Client: The target is a DNA/RNA non-specific endonuclease from an unclassified Streptomyces.

Target sequence: MPLTTRFPFTQDNCTDGQSAVFYQPLDQYDRAQGVQACLNKGDFSWINDNGQTMGNSDSMIAGSPVPRPMRNFPETITPGMKKRMNRGHLLANTLGGSGTDRRNLVSLYGTPNRSQMRKVENEVARMVEAGDTVYYEVTAHYTGRNGAPDYLTIKWLNMDTGEVPLDPITIWNTPSGLQP

Starting binder: MSEFKQITEKEWEAIFDDYLIVEVEMFEEDGYFYDDPLLRNKKGEVIILQVKSPIDEEGDLYGEELYARVIN

Predicted structure:
């Protein structure tokens, strides 16, 4: 498992060795703000039958409280339909992220969580599984006192190859994951 | 009418290589929450995906079963 650090670090501090995670503290509205990670293969000891890295055993099956979204959600669904959001991880469990630490949990719609964001997470997981060290950073962006983020931004850097994403990564927290 | 067929996580991921999300339908039925994106490829072919998740006592979703239904 990655070592949880007490202080933030920079990508220059992400070197081959012990994986590390810094969870930004909750903000004044008890919302998760962001996570930095330095990811090394030695902390990911298994791959499931689908080729996915099995990550942090501190998974979503642990019964810790999840921050509830505030009632000021955007109007996004057919009248009469209840809005439901997933317990989204800023740092995915497969990348060593906690499923029980509120600093790692945000309310996300299912589709962006399972499509746009999952794709990025799996790309990073494949690089780490190949033996590379990857710096990974996720930031949550809120409007006012909304309980759920409007969008997430993701940065990563492959410390061995110098590779970065082709385009800036924004995960829109809308039902379709498409920009409003 | 074609029916939903259960798919693996790998099959789910692969669909997004060629298909783009157009819209999403969400609904609840019999203690499950359904998240059904509609996708289209460059040829105009349509696939409907579905995530079926149980709703727990606190109203949270846990677990997921993945399905696909091809249209055309």
């Amino acid at each position: 498992m990655p070592l949880t650090t007490r202080f933030p670090f920079t990508q220059d501090n992400c070197t081959d060795g012990q994986s590390a995670v810094f969870y930004q503290p909750l903000d004044q509205y008890d919302r998760a703000q962001g996570v930095q990670a330095c990811l090394n293969k030695g902390d990911f000891s298994w791959i499931n039958d689908n080729g996915q890295t099995m990550g942090n055993s501190d998974s979503m099956i642990a019964g810790s409280p999840v921050p509830r979204p505030m009632r000021n959600f955007p109007e996004t669904i057919t009248p009469g339909m209840k809005k439901r959001m997933n317990r989204g991880h800023l740092l995915a469990n497969t990348l060593g992220g906690s499923g029980t630490d509120r600093r790692n949990l945000v309310s996300l719609y299912g589709t962006p969580n399972r499509s746009q964001m999952r794709k990025v997470e799996n790309e990073v997981a494949r690089m780490v599984e190949a033996g590379d060290t990857v710096y990974y950073e996720v930031t949550a962006h809120y409007t006012g006192r909304n309980g759920a983020p409007d969008y997430l931004t993701i940065k990563w850097l492959n410390m061995d190859t110098g590779e970065v994403p082709l385009d800036p990564i924004t995960i829109w927290n809308t039902p379709s994951g498409l920009q409003p | 009418m074609s029916e939903f067929k259960q798919i693996t996580e790998k099959e789910w991921e692969a669909i997004f290589d060629d298909y783009l999300i157009v819209e999403v339908e969400m609904f609840e039925e019999d203690g499950y929450f359904y998240d059904d994106p509609l996708l289209r490829n460059k040829k105009g072919e349509v696939i409907i995906l579905q995530v079926k998740s149980p709703i727990d006592e606190e109203g949270d979703l846990y677990g997921e079963e993945l399905y696909a239904r091809v249209i055309n």

Consultant: All structures and binding effects here are computed predictions, not experimental measurements.

Client: What happens with K10→F and V51→Y in the binder?

Consultant: Predicted binding is much weaker. Helix residue K10 originally grazes target N50, and strand residue V51 rests against target R114. The new design has no reliable pose. Tyrosine may fit poorly, but either replacement could be responsible.

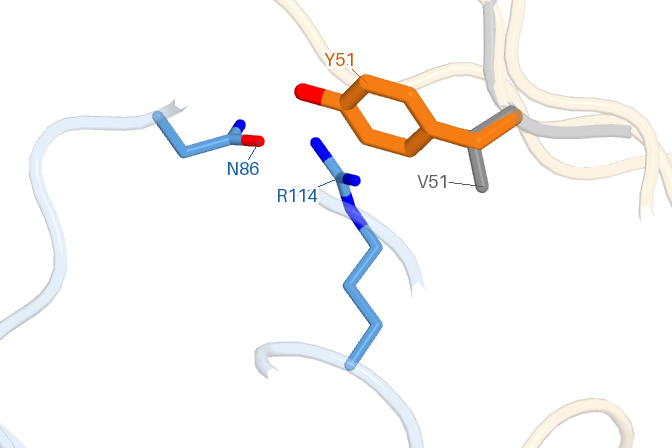
V51→Y overlaid on the earlier pose, with the old side chain gray, the new orange, and target N86 and R114 blue. Each close-up shows one of several predicted models, with close polar atoms joined by dashes; only those that persist from model to model count as bonds in the text.

Client: And L20→N?

Consultant: It is expected to help, and this design becomes the template for further replacements. Neither side chain at this first-strand position keeps a target contact. Binder E64 gains a hydrogen bond to target N86, but the connection is unclear.

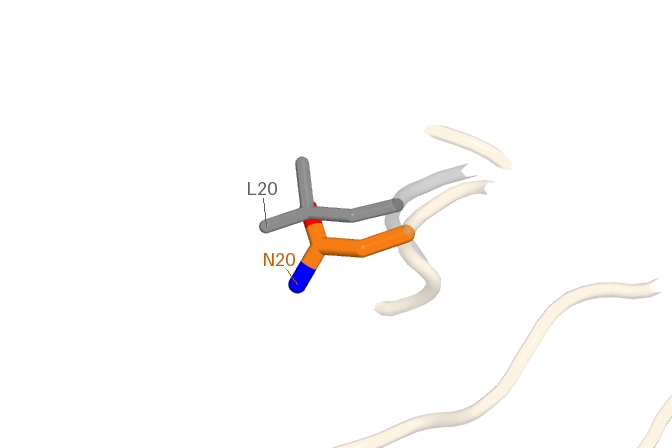
L20→N, with no target residue near enough to draw.

Client: How about E13→D with D35→E?

Consultant: The pair is predicted to stabilize the complex and joins the template. In the helix, D13 keeps the hydrogen bond to target N122 and adds packing and a salt bridge with target R118. On the second strand, E35 trades hydrogen bonds with target T111 for one to target G110's backbone, and pairs with target R114. E64's new bond disappears. Better-placed acids plausibly explain the gain, though neither is tested alone.

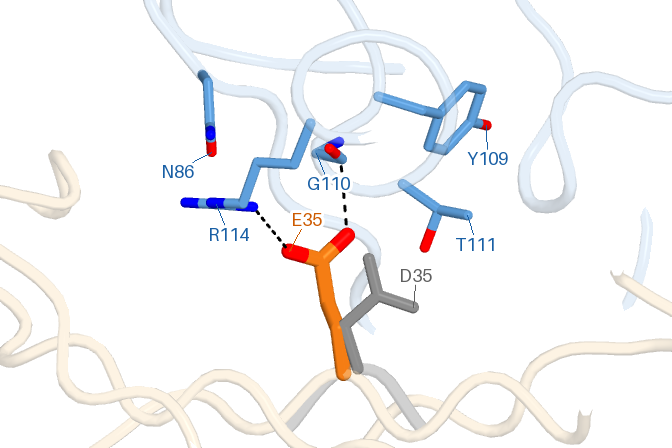
D35→E beside target G110, T111 and R114.

Client: What do E9→Y, D13→Q and I55→Y do?

Consultant: They are predicted to be very damaging. Helix residue Y9 lies against target R118, which E9 only brushes, but Q13 loses the salt bridge and hydrogen bond. In the loop, Y55 gives up isoleucine's packing against target R84. Those losses probably outweigh the added contact.

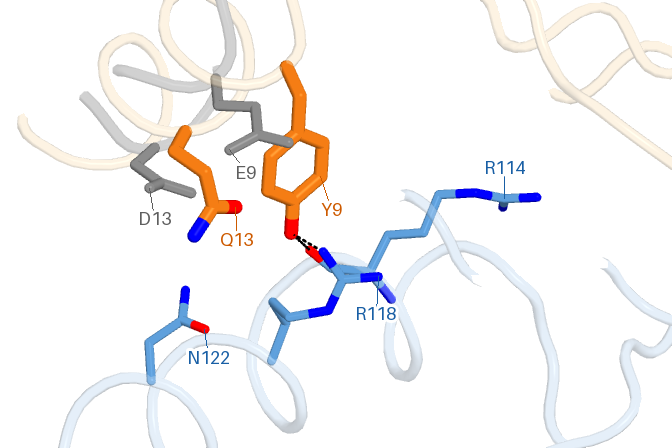
D13→Q and E9→Y near target R114, R118 and N122.

Client: And E64→G?

Consultant: It is predicted to be tolerated, without benefit, so the template stays. The loop loses a salt bridge to target R114, while binder G63's backbone bonds to that arginine and binder D56 pairs with target R87, perhaps compensating.

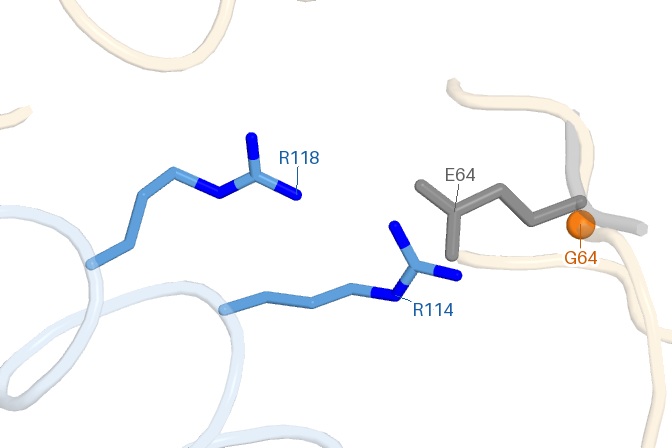
E64→G with target R114 and R118.

Client: What about P37→Y with E64→R?

Consultant: This design is predicted to bind far worse, with no dependable pose. In the template, strand residue P37 sits against target T111 and E64 pairs with target R114. Crowding by tyrosine or repulsion between arginines could be responsible.

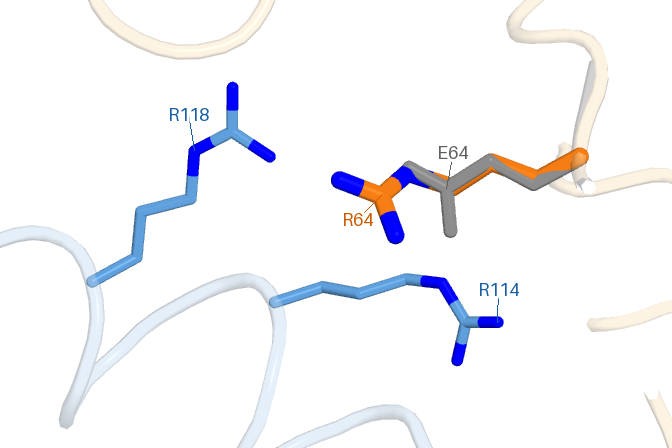
E64→R with target R114 and R118.

Client: And G59→W with E64→Q?

Consultant: Predicted binding is about unchanged, and neither is kept. Loop residue W59 loses glycine's backbone hydrogen bond to target R84, while Q64 holds target R114 by a hydrogen bond instead of a salt bridge. The binder shifts, gaining a salt bridge from E9 but losing those from E28 and E35, along with I55's packing. The contacts don't explain the even result.

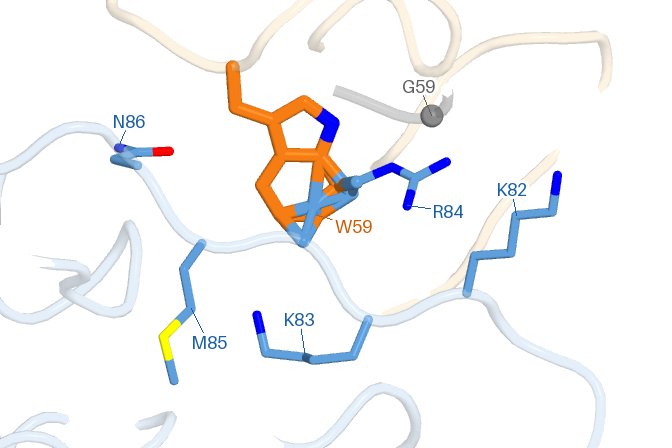
G59→W near target K83, R84 and M85, with the old binder overlaid on the new pose.

Client: How do E35→L, E58→I and E64→K fare?

Consultant: They are expected to hurt badly, leaving no trustworthy pose. In the template, E35 and E64 pair with target R114, and loop residue E58 with target R71. Removing three acids and adding lysine probably suits this positive surface poorly.

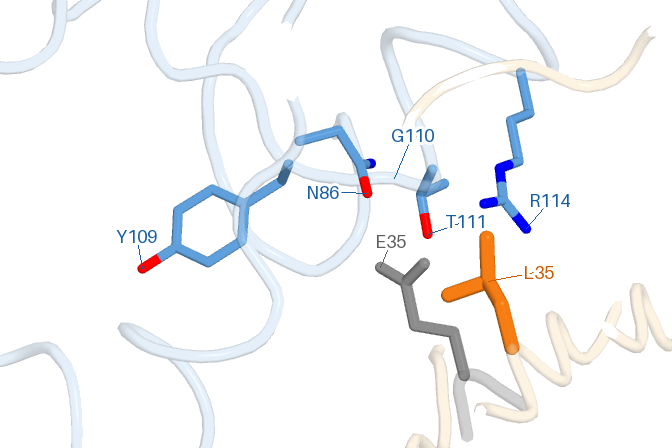
E35→L beside target G110, T111 and R114.

Client: What of F16→N, D60→E and L61→W?

Consultant: Together they are predicted to be neutral, so the template stands. Helix residue F16 rests against target S115; in a shifted pose, N16 adds hydrogen bonds to target S115 and K119. W61 extends leucine's packing from target R84 to target G63 and M85. However, E60 loses salt bridges to target R71 and R87, and I55 loses its packing. Gains and losses seem to cancel.

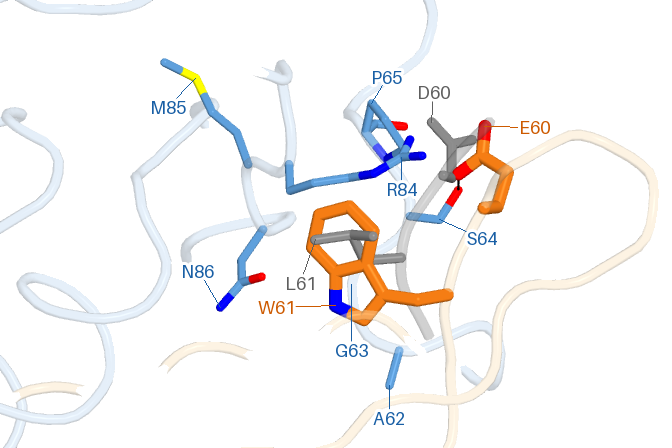
L61→W and D60→E near target G63, S64, R84 and M85.

Client: And E9→Y, I15→T and P37→I?

Consultant: Predicted binding is stronger, and all three enter the template. Where E9 only skims target R118, Y9 lies against it and hydrogen-bonds to target R114. Position 15 makes no lasting contact either way, I37 meets target T111 as proline does, and E35 loses its bond to target G110. Tyrosine's ring and hydroxyl suit arginines, and this time D13 and I55 remain, but its contribution isn't isolated.

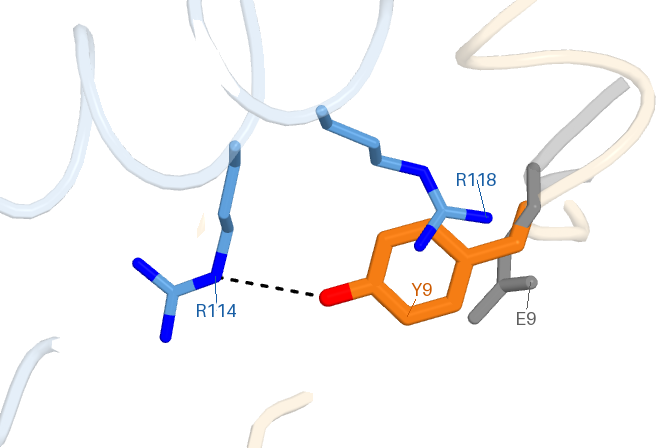
E9→Y with target R114 and R118.

Client: What about D13→E, I21→L and E58→Y?

Consultant: They are predicted to destabilize the complex greatly. E13 keeps aspartate's partners, and strand residue L21 sits more closely against target S176 and L178. But Y58 loses the salt bridge to target R71, while Y9's hydrogen bond and E35's packing also go, which may account for the drop.

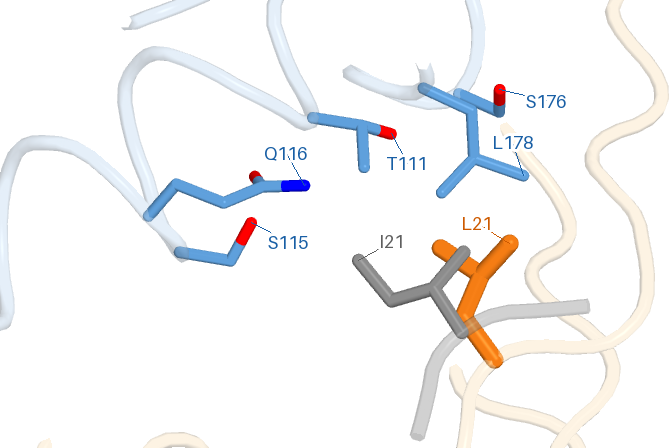
I21→L near target S115, S176 and L178.

Client: And M26→Y with D60→E?

Consultant: The design is predicted to bind about equally well and isn't adopted. As the pose moves, strand residue Y26 keeps methionine's packing against target Y109 and P175 and adds hydrogen bonds to target T111 and P175. Possibly offsetting this, E60 loses target R71, and E35 loses a hydrogen bond it makes to target T111 in the current template.

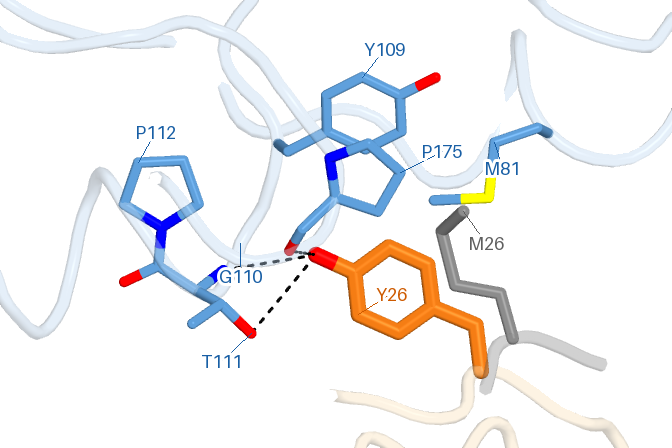
M26→Y among target M81, Y109, T111 and P175.

Client: How about V51→W and L61→H?

Consultant: They are predicted to be tolerated, with no gain, so the template holds. W51 rests against target R114 as valine does, so bulk alone seems unlikely to explain the earlier V51→Y design. H61 swaps packing against target R84 for a hydrogen bond to target K83's backbone. The binder repositions, E28 switches from target R84 to K83, and Y9's hydrogen bond and I55's packing are lost.

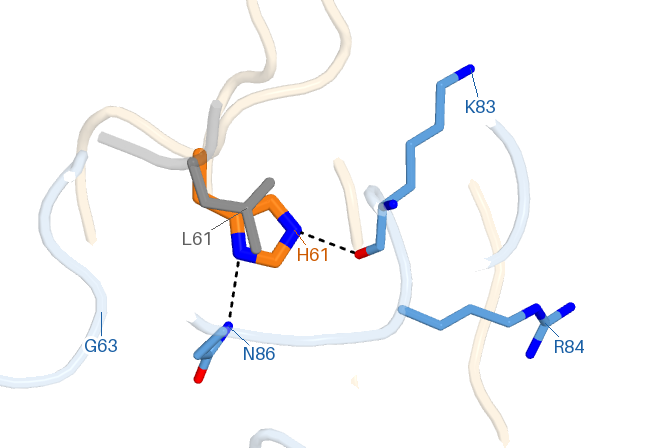
L61→H near target K83, R84 and N86.

Client: What do Y9→K and E28→K do?

Consultant: Predicted binding is far weaker, and the pose shifts. K9 loses the hydrogen bond to target R114 and puts positive charge beside target R118. On the first strand, K28 gives up the salt bridge to target R84 and lies against target M81. Charge mismatch is the likely cause.

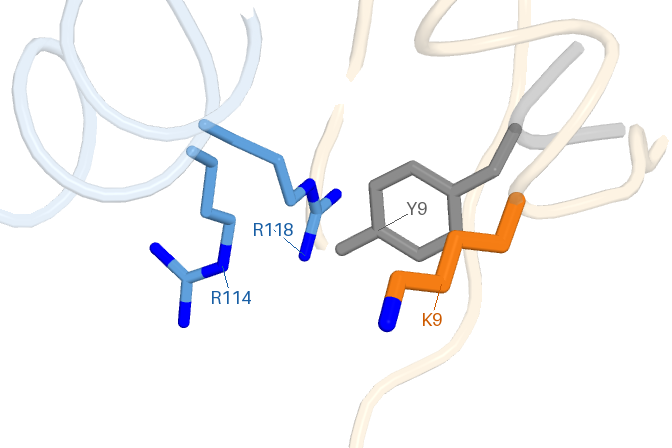
Y9→K with target R114 and R118.

Client: And Y9→F, I37→M and E58→Q?

Consultant: These are expected to hurt. F9 still meets target R118 but lacks the hydroxyl that bonds to target R114. M37 keeps the contact with target T111. Q58 exchanges the salt bridge to target R71 for a backbone hydrogen bond to target R68. Either polar loss could matter.

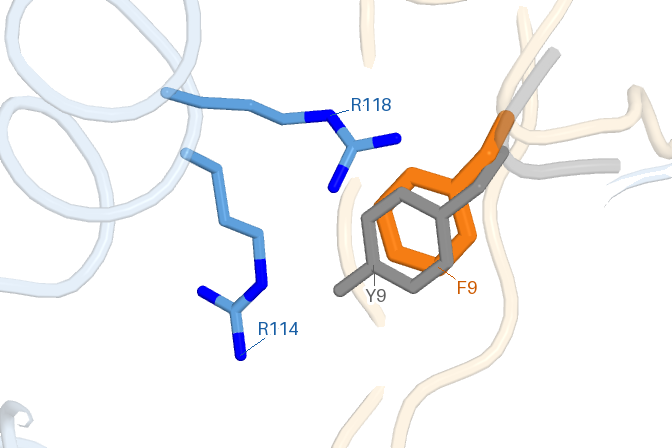
Y9→F with target R114 and R118.

Client: Which design comes out best?

Consultant: The template carrying E9→Y, E13→D, I15→T, L20→N, D35→E and P37→I. It is predicted to bind far better than the starting binder, with a confidently modelled interface.

Its sequence: MSEFKQITYKEWDATFDDYNIVEVEMFEEDGYFYEDILLRNKKGEVIILQVKSPIDEEGDLYGEELYARVIN

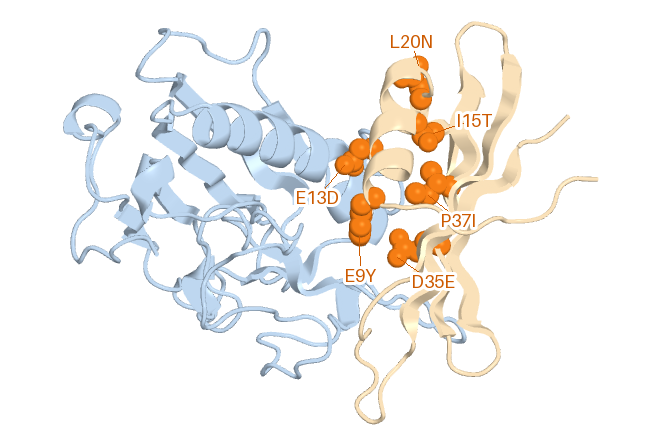
The whole complex, with the target pale blue, the binder pale orange and the replaced side chains as orange spheres.

Client: What does this target want from a binder?

Consultant: The predictions favor acids facing its arginines: binder D13 at target R118, E35 and E64 at target R114, E28 at target R84, and E58 and D60 at target R71. Reach seems to matter, with the shorter acid at 13 and the longer at 35 favored together.

They also favor aromatic and hydrophobic packing around those pairs. On the binder's helix, Y9 and W12 combine packing with hydrogen bonds around target R114 and R118, and F16 covers target S115. Binder V24, M26 and I37 cover the patch around target Y109, T111 and P175. Binder V51 meets target R114, while binder F33, I55 and L61 surround target R84.

The predictions disfavor designs that put lysine or arginine at binder positions 9, 28 or 64, or remove the acids at 13, 35 or 58, although all that evidence comes from combined replacements. Position 64 tolerates a neutral residue, and designs with larger aromatics at 26, 51, 59 or 61 show no predicted gain.